Nanobody mutants against an ArsR family regulator

The target is an ArsR family transcriptional regulator from unclassified Candidatus Bathyarchaeota.

Target sequence: MNPMNDRLIPITIIETLQRSGALEFDSLYKAVSKFHGELDERLFEDYIMDLEIRGLIRVYNMARGKRRVELVK

Starting nanobody, numbered straight along the chain: QVQLVESGGGLVQAGGSLRLSCAASGFTIGNYPTAWFRRAPGKEREFVAAISSNGRSTFYTDSVKGRFTISRDHAKNTVSLQMNSLRPEDTAVYYCATPDLDRPVFYWGQGTRVTVSA

Modelled complex:
């Protein structure tokens, strides 16, 4: 059984960032995938975009195509 | 021992309100996110609402937005679901659940029945 329902991916993202602070995108993806099994990267991207549109997280572009994700306070 | 206990279910007429409570023992519920799910007869469990550990982020399934409110009471170690403007299609057994992000386990309560009569 998948340990967490996919509808919980947004809250898992929020909780991971609360606990760890801002994370590089690939690190966040790996952390969230730990709890949701093999998480489709496209689905993860969609949830990240949705959370950013809602103003709950901020995604910063960094050097060499890297991205940083953090909670909006 | 980690336990979640739902309460507050019952029979109510359409348009009425109920407040469900999810009480935790053996751990501090405020250290974890909490979600409500429901299962109508013959259907799979569906997501209803969730609240982040600090209470600042809430998520709802579309069919309950504007009618249901999830909230925390840290002093009572509970999470509540205020259900307003109830409809017959809200009839289900409601479960609270809290993932443990330190361990890949999901704690579930036993459920509380909500029946909404026309």
């Amino acid at each position: 059984m998948n340990p967490m329902n996919d509808r919980l991916i947004p809250i898992t993202i929020i909780e991971t960032l609360q606990r760890s602070g801002a994370l590089e995108f690939d690190s966040l993806y790996k952390a969230v995938s730990k709890f949701h099994g093999e998480l489709d990267e496209r689905l993860f991207e969609d949830y990240i975009m949705d959370l950013e549109i809602r103003g709950l997280i901020r995604v910063y572009n960094m050097a060499r195509g890297k991205r940083r994700v953090e909670l909006v306070k | 021992q980690v336990q979640l206990v739902e309460s507050g279910g019952g029979l109510v007429q359409a348009g009425g309100s109920l407040r469900l409570s999810c009480a935790a023992s053996g751990f501090t519920i405020g250290n974890y996110p909490t979600a409500w799910f429901r299962r109508a007869p013959g259907k799979e469990r569906e997501f209803v609402a969730a609240i982040s550990s600090n209470g600042r982020s809430t998520f709802y399934t579309d069919s309950v937005k504007g009618r249901f409110t999830i909230s925390r009471d840290h002093a009572k170690n509970t999470v509540s679901l205020q259900m307003n403007s109830l409809r017959p299609e809200d009839t289900a057994v409601y479960y609270c659940a809290t993932p443990d992000l330190d361990r890949p386990v999901f704690y579930w309560g036993q459920g509380t029945r909500v029946t909404v009569s026309a």

Every structure and binding outcome here is a computed prediction, with no laboratory measurement behind it.

The binder's S52, in CDR2, rests against target I11. Is predicted binding better after S52D, or not? It is far worse, and the starting design remains the running best. The mutant has no reliable bound structure, but a charge beside a hydrophobic isoleucine is a likely cost.

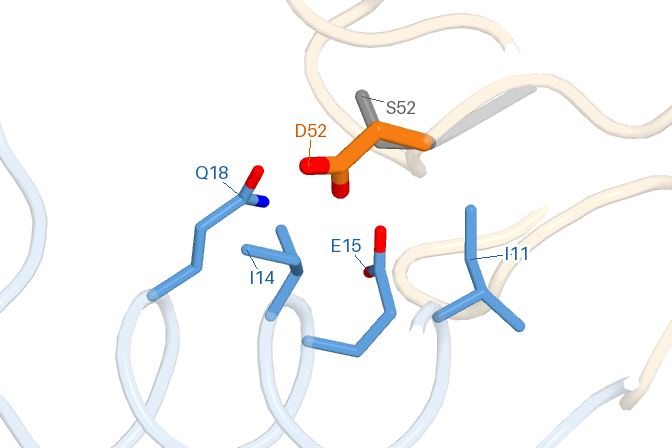
S52D laid onto the earlier pose near target I11, I14, E15 and Q18, with the old side chain gray, the new one orange and target residues blue. Each close-up shows one of several predicted models, with close polar atoms joined by dashes; some don't hold up in repeat predictions, and the text doesn't count them.

Binder N54 hydrogen-bonds to target Q18, while F106, in CDR3, lies against target M4 and L8. Does N54Y/F106W gain or lose affinity compared with the running best? It is predicted to lose a great deal. No clear binding position emerges. Both side chains grow, so crowding or a lost hydrogen bond could be responsible.

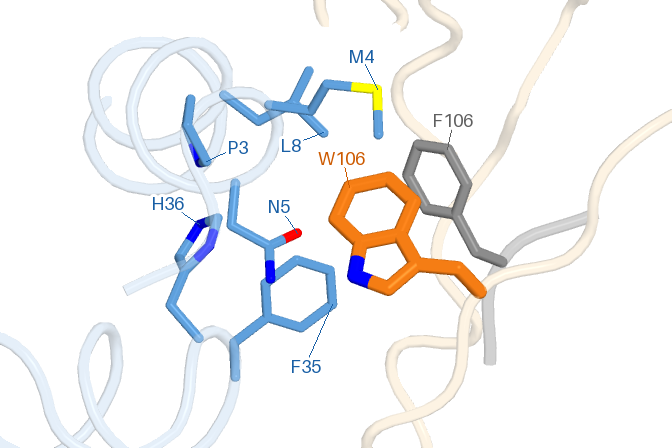
F106W near target M4, L8 and F35.

In CDR1, P33 touches target I11 and E15. Does P33L make the association less stable? Yes, the modelled association is much less stable. The complex is too uncertain to show why, though replacing proline changes both the side chain's shape and the loop's freedom to move.

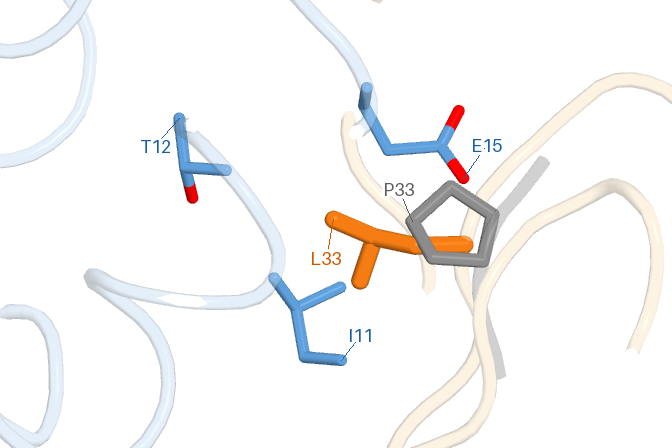
P33L near target I11, T12 and E15.

Binder S53 hydrogen-bonds to target E15 and Q18, and also holds E15 through a backbone bond. Binder F106 covers target M4 and L8. Does S53F/F106M favour or disfavour binding? It strongly disfavours predicted binding, leaving no dependable pose. Phenylalanine lacks serine's hydroxyl and probably suits this polar spot poorly, although the methionine may contribute.

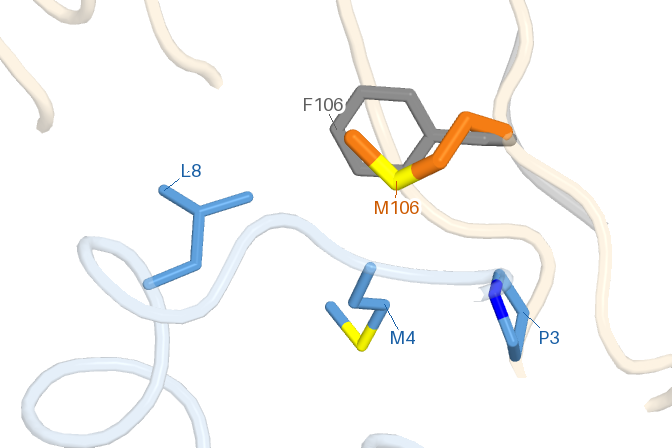
F106M laid onto the earlier pose, near target P3, M4 and L8.

Binder P33 meets target I11 and E15, and F59, in CDR2, sits among target P10, I11, L51 and L56. If we make P33R/F59M, do we lose affinity? Yes, computed affinity falls sharply. The binder cannot be placed with confidence. A long charged side chain may fit badly at 33, or methionine may cover the hydrophobic patch less well than a ring.

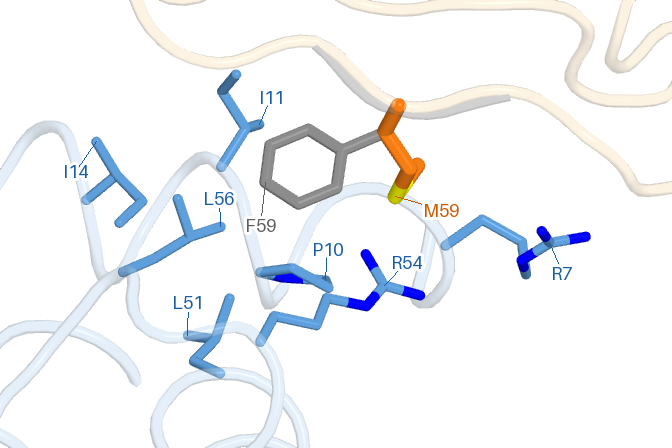
F59M laid onto the earlier pose, near target P10, I11, L51 and L56.

In CDR3, D100 grazes target F35 and D102 forms a salt bridge with target R19. Is binding better after D100G/D102S, or not? It is predicted to be much worse. No trustworthy complex results. Serine cannot keep the charge pairing and glycine may loosen the loop, but their effects cannot be separated.

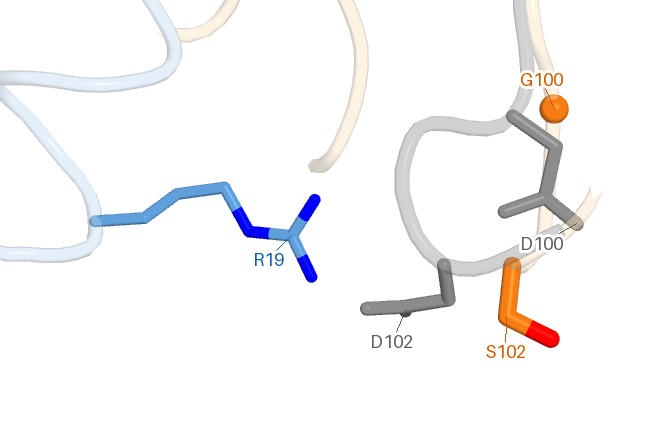
D100G/D102S laid onto the earlier pose, near target R19.

The ring of binder F106 contacts target M4 and L8. Does F106I gain or lose affinity? It gains predicted affinity and becomes the running best. I106 keeps the contact with target M4 but not L8, and binder N54 now packs against target Q18. A smaller hydrophobic side chain may let the binder settle more comfortably.

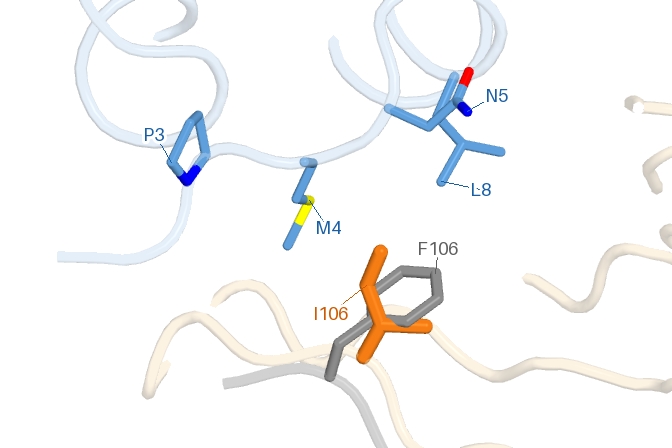
F106I near target M4, N5 and L8.

Binder P33 leans on target I11 and E15, whereas R56, in CDR2, only brushes target K73. Does P33N/R56D make the association less stable? Yes, it is expected to be far less stable. There is no credible pose to explain the loss, which could come from the polar residue at 33, the charge reversal at 56, or both.

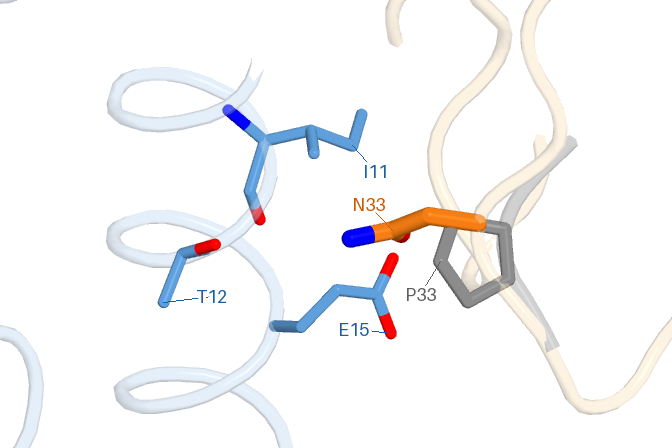
P33N laid onto the earlier pose, near target I11, T12 and E15.

Does P33I, which replaces that same binder proline beside target I11 and E15, favour or disfavour binding? In this background it heavily disfavours predicted binding. The bound arrangement is uncertain, so contacts offer no explanation. Hydrophobic character alone seems insufficient here.

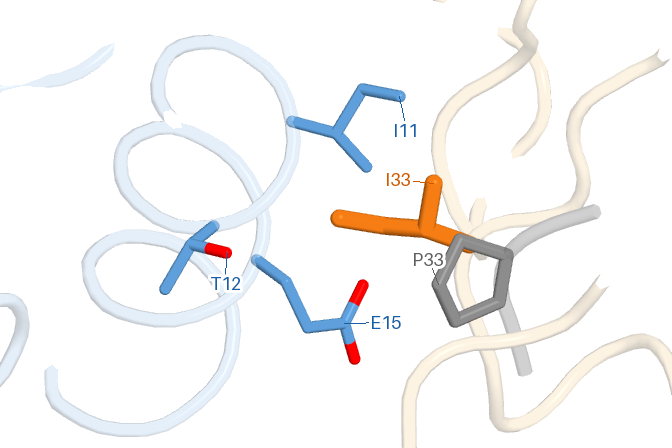
P33I near target I11, T12 and E15.

If we instead make P33T, putting threonine where the binder's proline meets target I11 and E15, do we lose affinity? Yes, predicted affinity drops steeply, again without a settled pose. With its present neighbours, the position may depend on proline's compact shape or restrained backbone.

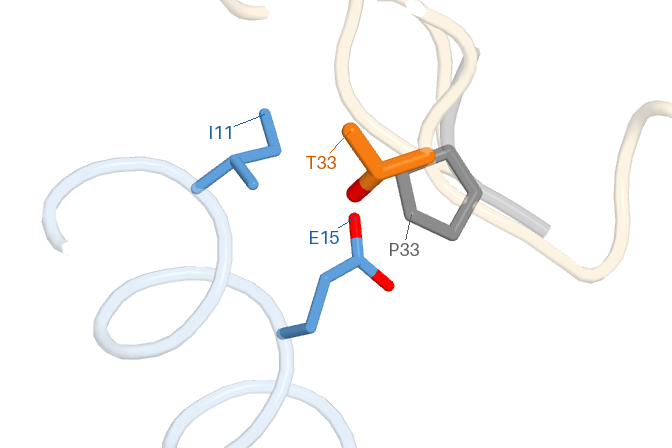
P33T laid onto the earlier pose, near target I11 and E15.

In the running best, S52 only skims target I11, I14, E15 and Q18, while P104, in CDR3, rests on target F35. Is binding better after S52T/P104G, or not? Better, yes, in the prediction, and both replacements join F106I in the running best.

T52 packs against target I11 and I14, plausibly through its added methyl group. G104 hardly reaches target F35, but binder P99 and I106 now contact that ring, suggesting a rearranged CDR3. Binder F47, N54 and P99 give up packing against target L8, Q18 and M4, respectively. Neither replacement can be credited alone.

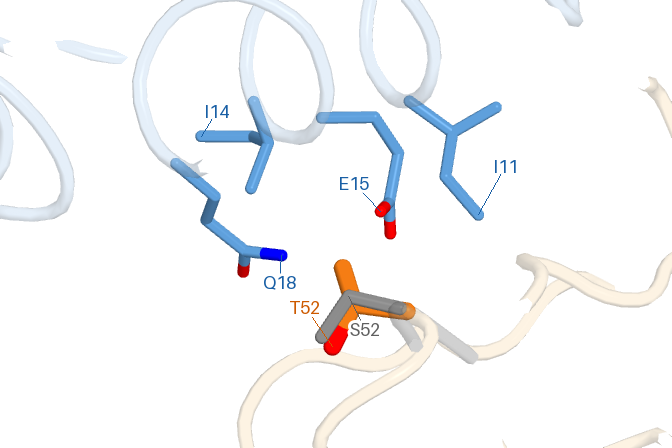
S52T near target I11, I14, E15 and Q18.

In CDR3, L101 lies against target T12, E15 and F35, and V105 just reaches the same F35. Does L101N/V105M gain or lose affinity? It loses substantially in the model. N101 retains only target F35, and M105 makes no lasting contact.

The salt bridge from binder D102 to target R19 disappears, as does a backbone hydrogen bond from binder T58 to target R54. Binder K65 also comes near the like charge of that arginine. Losing leucine's hydrophobic surface may shift the interface, though M105 could share the blame.

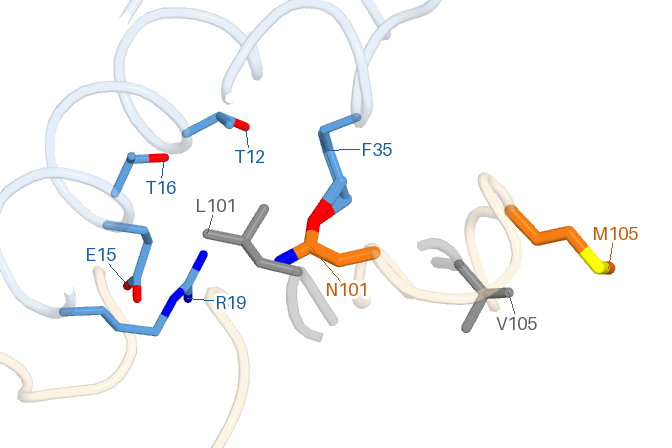
L101N/V105M near target T12, E15, R19 and F35.

Binder P33 still touches target I11 and E15, and binder I106 now sits against target L8 and F35. Does P33L/I106F make the association less stable? Yes, computed stability is much lower.

Both new side chains keep those partners. Binder N31 gains a backbone hydrogen bond to target R19, and binder F47 and A50 meet target I11. However, binder T52, T58 and F59 lose their contacts with target I11, R54 and L51, respectively. The two larger residues may push CDR2 out of position.

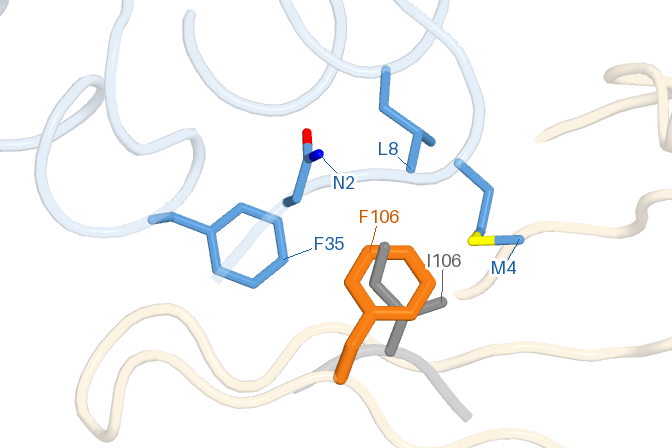
I106F near target M4, L8 and F35.

Binder S57, in CDR2, lightly touches target L56, while binder P33 contacts target I11 and E15. Does P33G/S57Y favour or disfavour binding? It is predicted to disfavour it greatly.

G33 makes a backbone hydrogen bond to target E15. Y57 packs against target I14, L56 and L71 and hydrogen-bonds to the backbone of target V72, while binder T58 loses its bond to target R54. These contacts do not readily explain the loss, though glycine's flexibility and missing side chain may outweigh the additions.

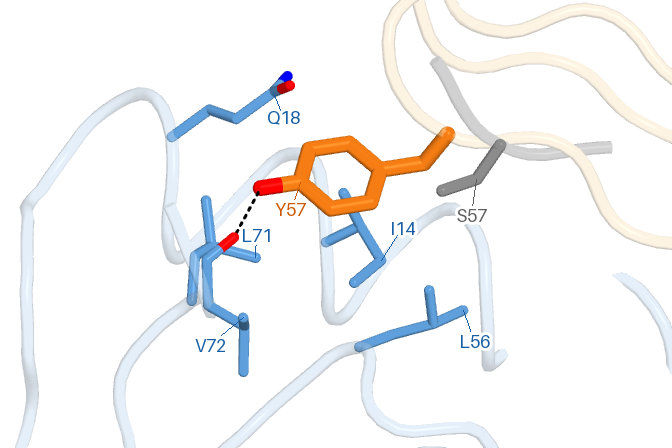
S57Y near target I14, L56, L71 and V72.

Binder S53 hydrogen-bonds to target E15 and Q18, and its neighbour N54 also bonds to Q18. If we make S53G/N54D, do we lose affinity? Yes, expected affinity falls a long way, and no convincing complex is found. Removing the hydroxyl and adding a negative charge near target E15 are both plausible causes.

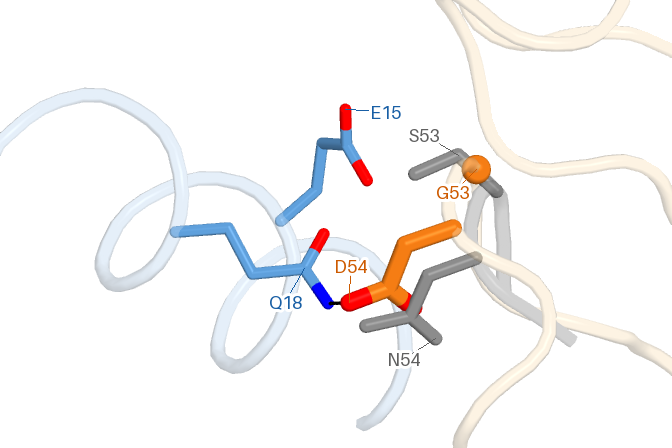
S53G/N54D near target E15 and Q18.

Binder P33 lies against target I11 and E15, and binder S57 grazes target L56. Is binding better after P33I/S57V, or not? Predicted binding is better, and this mutant becomes the running best.

I33 keeps proline's partners, and V57 packs against target I14. Binder N31 gains a backbone hydrogen bond to target R19, while binder F47 and A50 pick up target L8 and I11, respectively. The bond from binder T58 to target R54 is lost here too, so it appears dispensable. Since P33I fared badly earlier, its fit probably depends on V57, on the carried S52T/P104G, or on both.

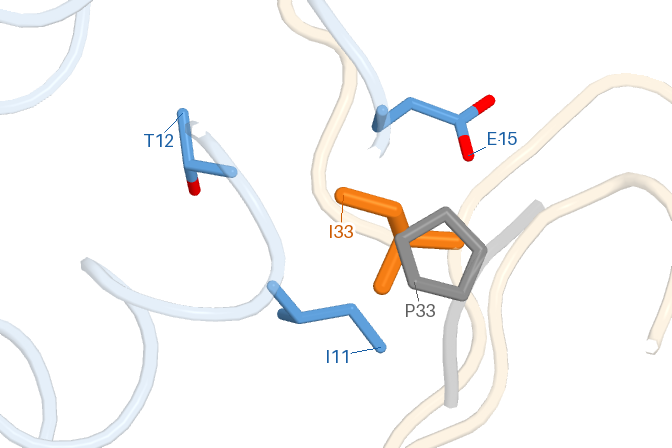
P33I near target I11, T12 and E15.

The best design overall carries P33I/S52T/S57V/P104G/F106I and is predicted to bind far better than the start, with a confidently modelled interface.

Final sequence: QVQLVESGGGLVQAGGSLRLSCAASGFTIGNYITAWFRRAPGKEREFVAAITSNGRVTFYTDSVKGRFTISRDHAKNTVSLQMNSLRPEDTAVYYCATPDLDRGVIYWGQGTRVTVSA

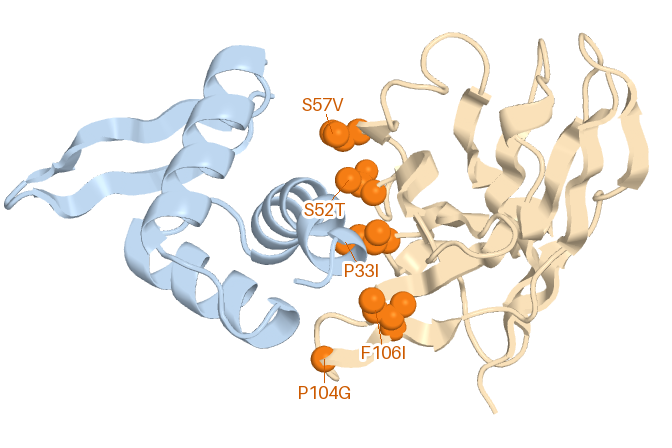
The whole final complex, with the target pale blue, the binder pale orange and side chains that differ from the start as orange spheres.

What does this target want from a binder? The predictions favour hydrophobic cover for a largely helical surface. Binder I33, A50, T52 and V57 supply small or branched side chains around target I11 and I14, and aromatic F59 extends the cover to target P10, L51 and L56. Framework F37, R45, F47 and W108 surround target M4, R7 and L8. In CDR3, P99, L101 and I106 gather on target F35, with isoleucine preferred to phenylalanine at 106.

They also favour a polar edge, where the binder's small, neutral S53 and N54 hydrogen-bond to target Q18, S53 also holds target E15, and N31 makes a backbone bond to target R19. They disfavour aspartate at binder position 52, along with paired replacements that remove S53, N54, F59, L101 or D102. Binder position 33 needs particular care: every single replacement of its proline tried here is predicted to bind far worse, and isoleucine is favoured only in the company of other changes.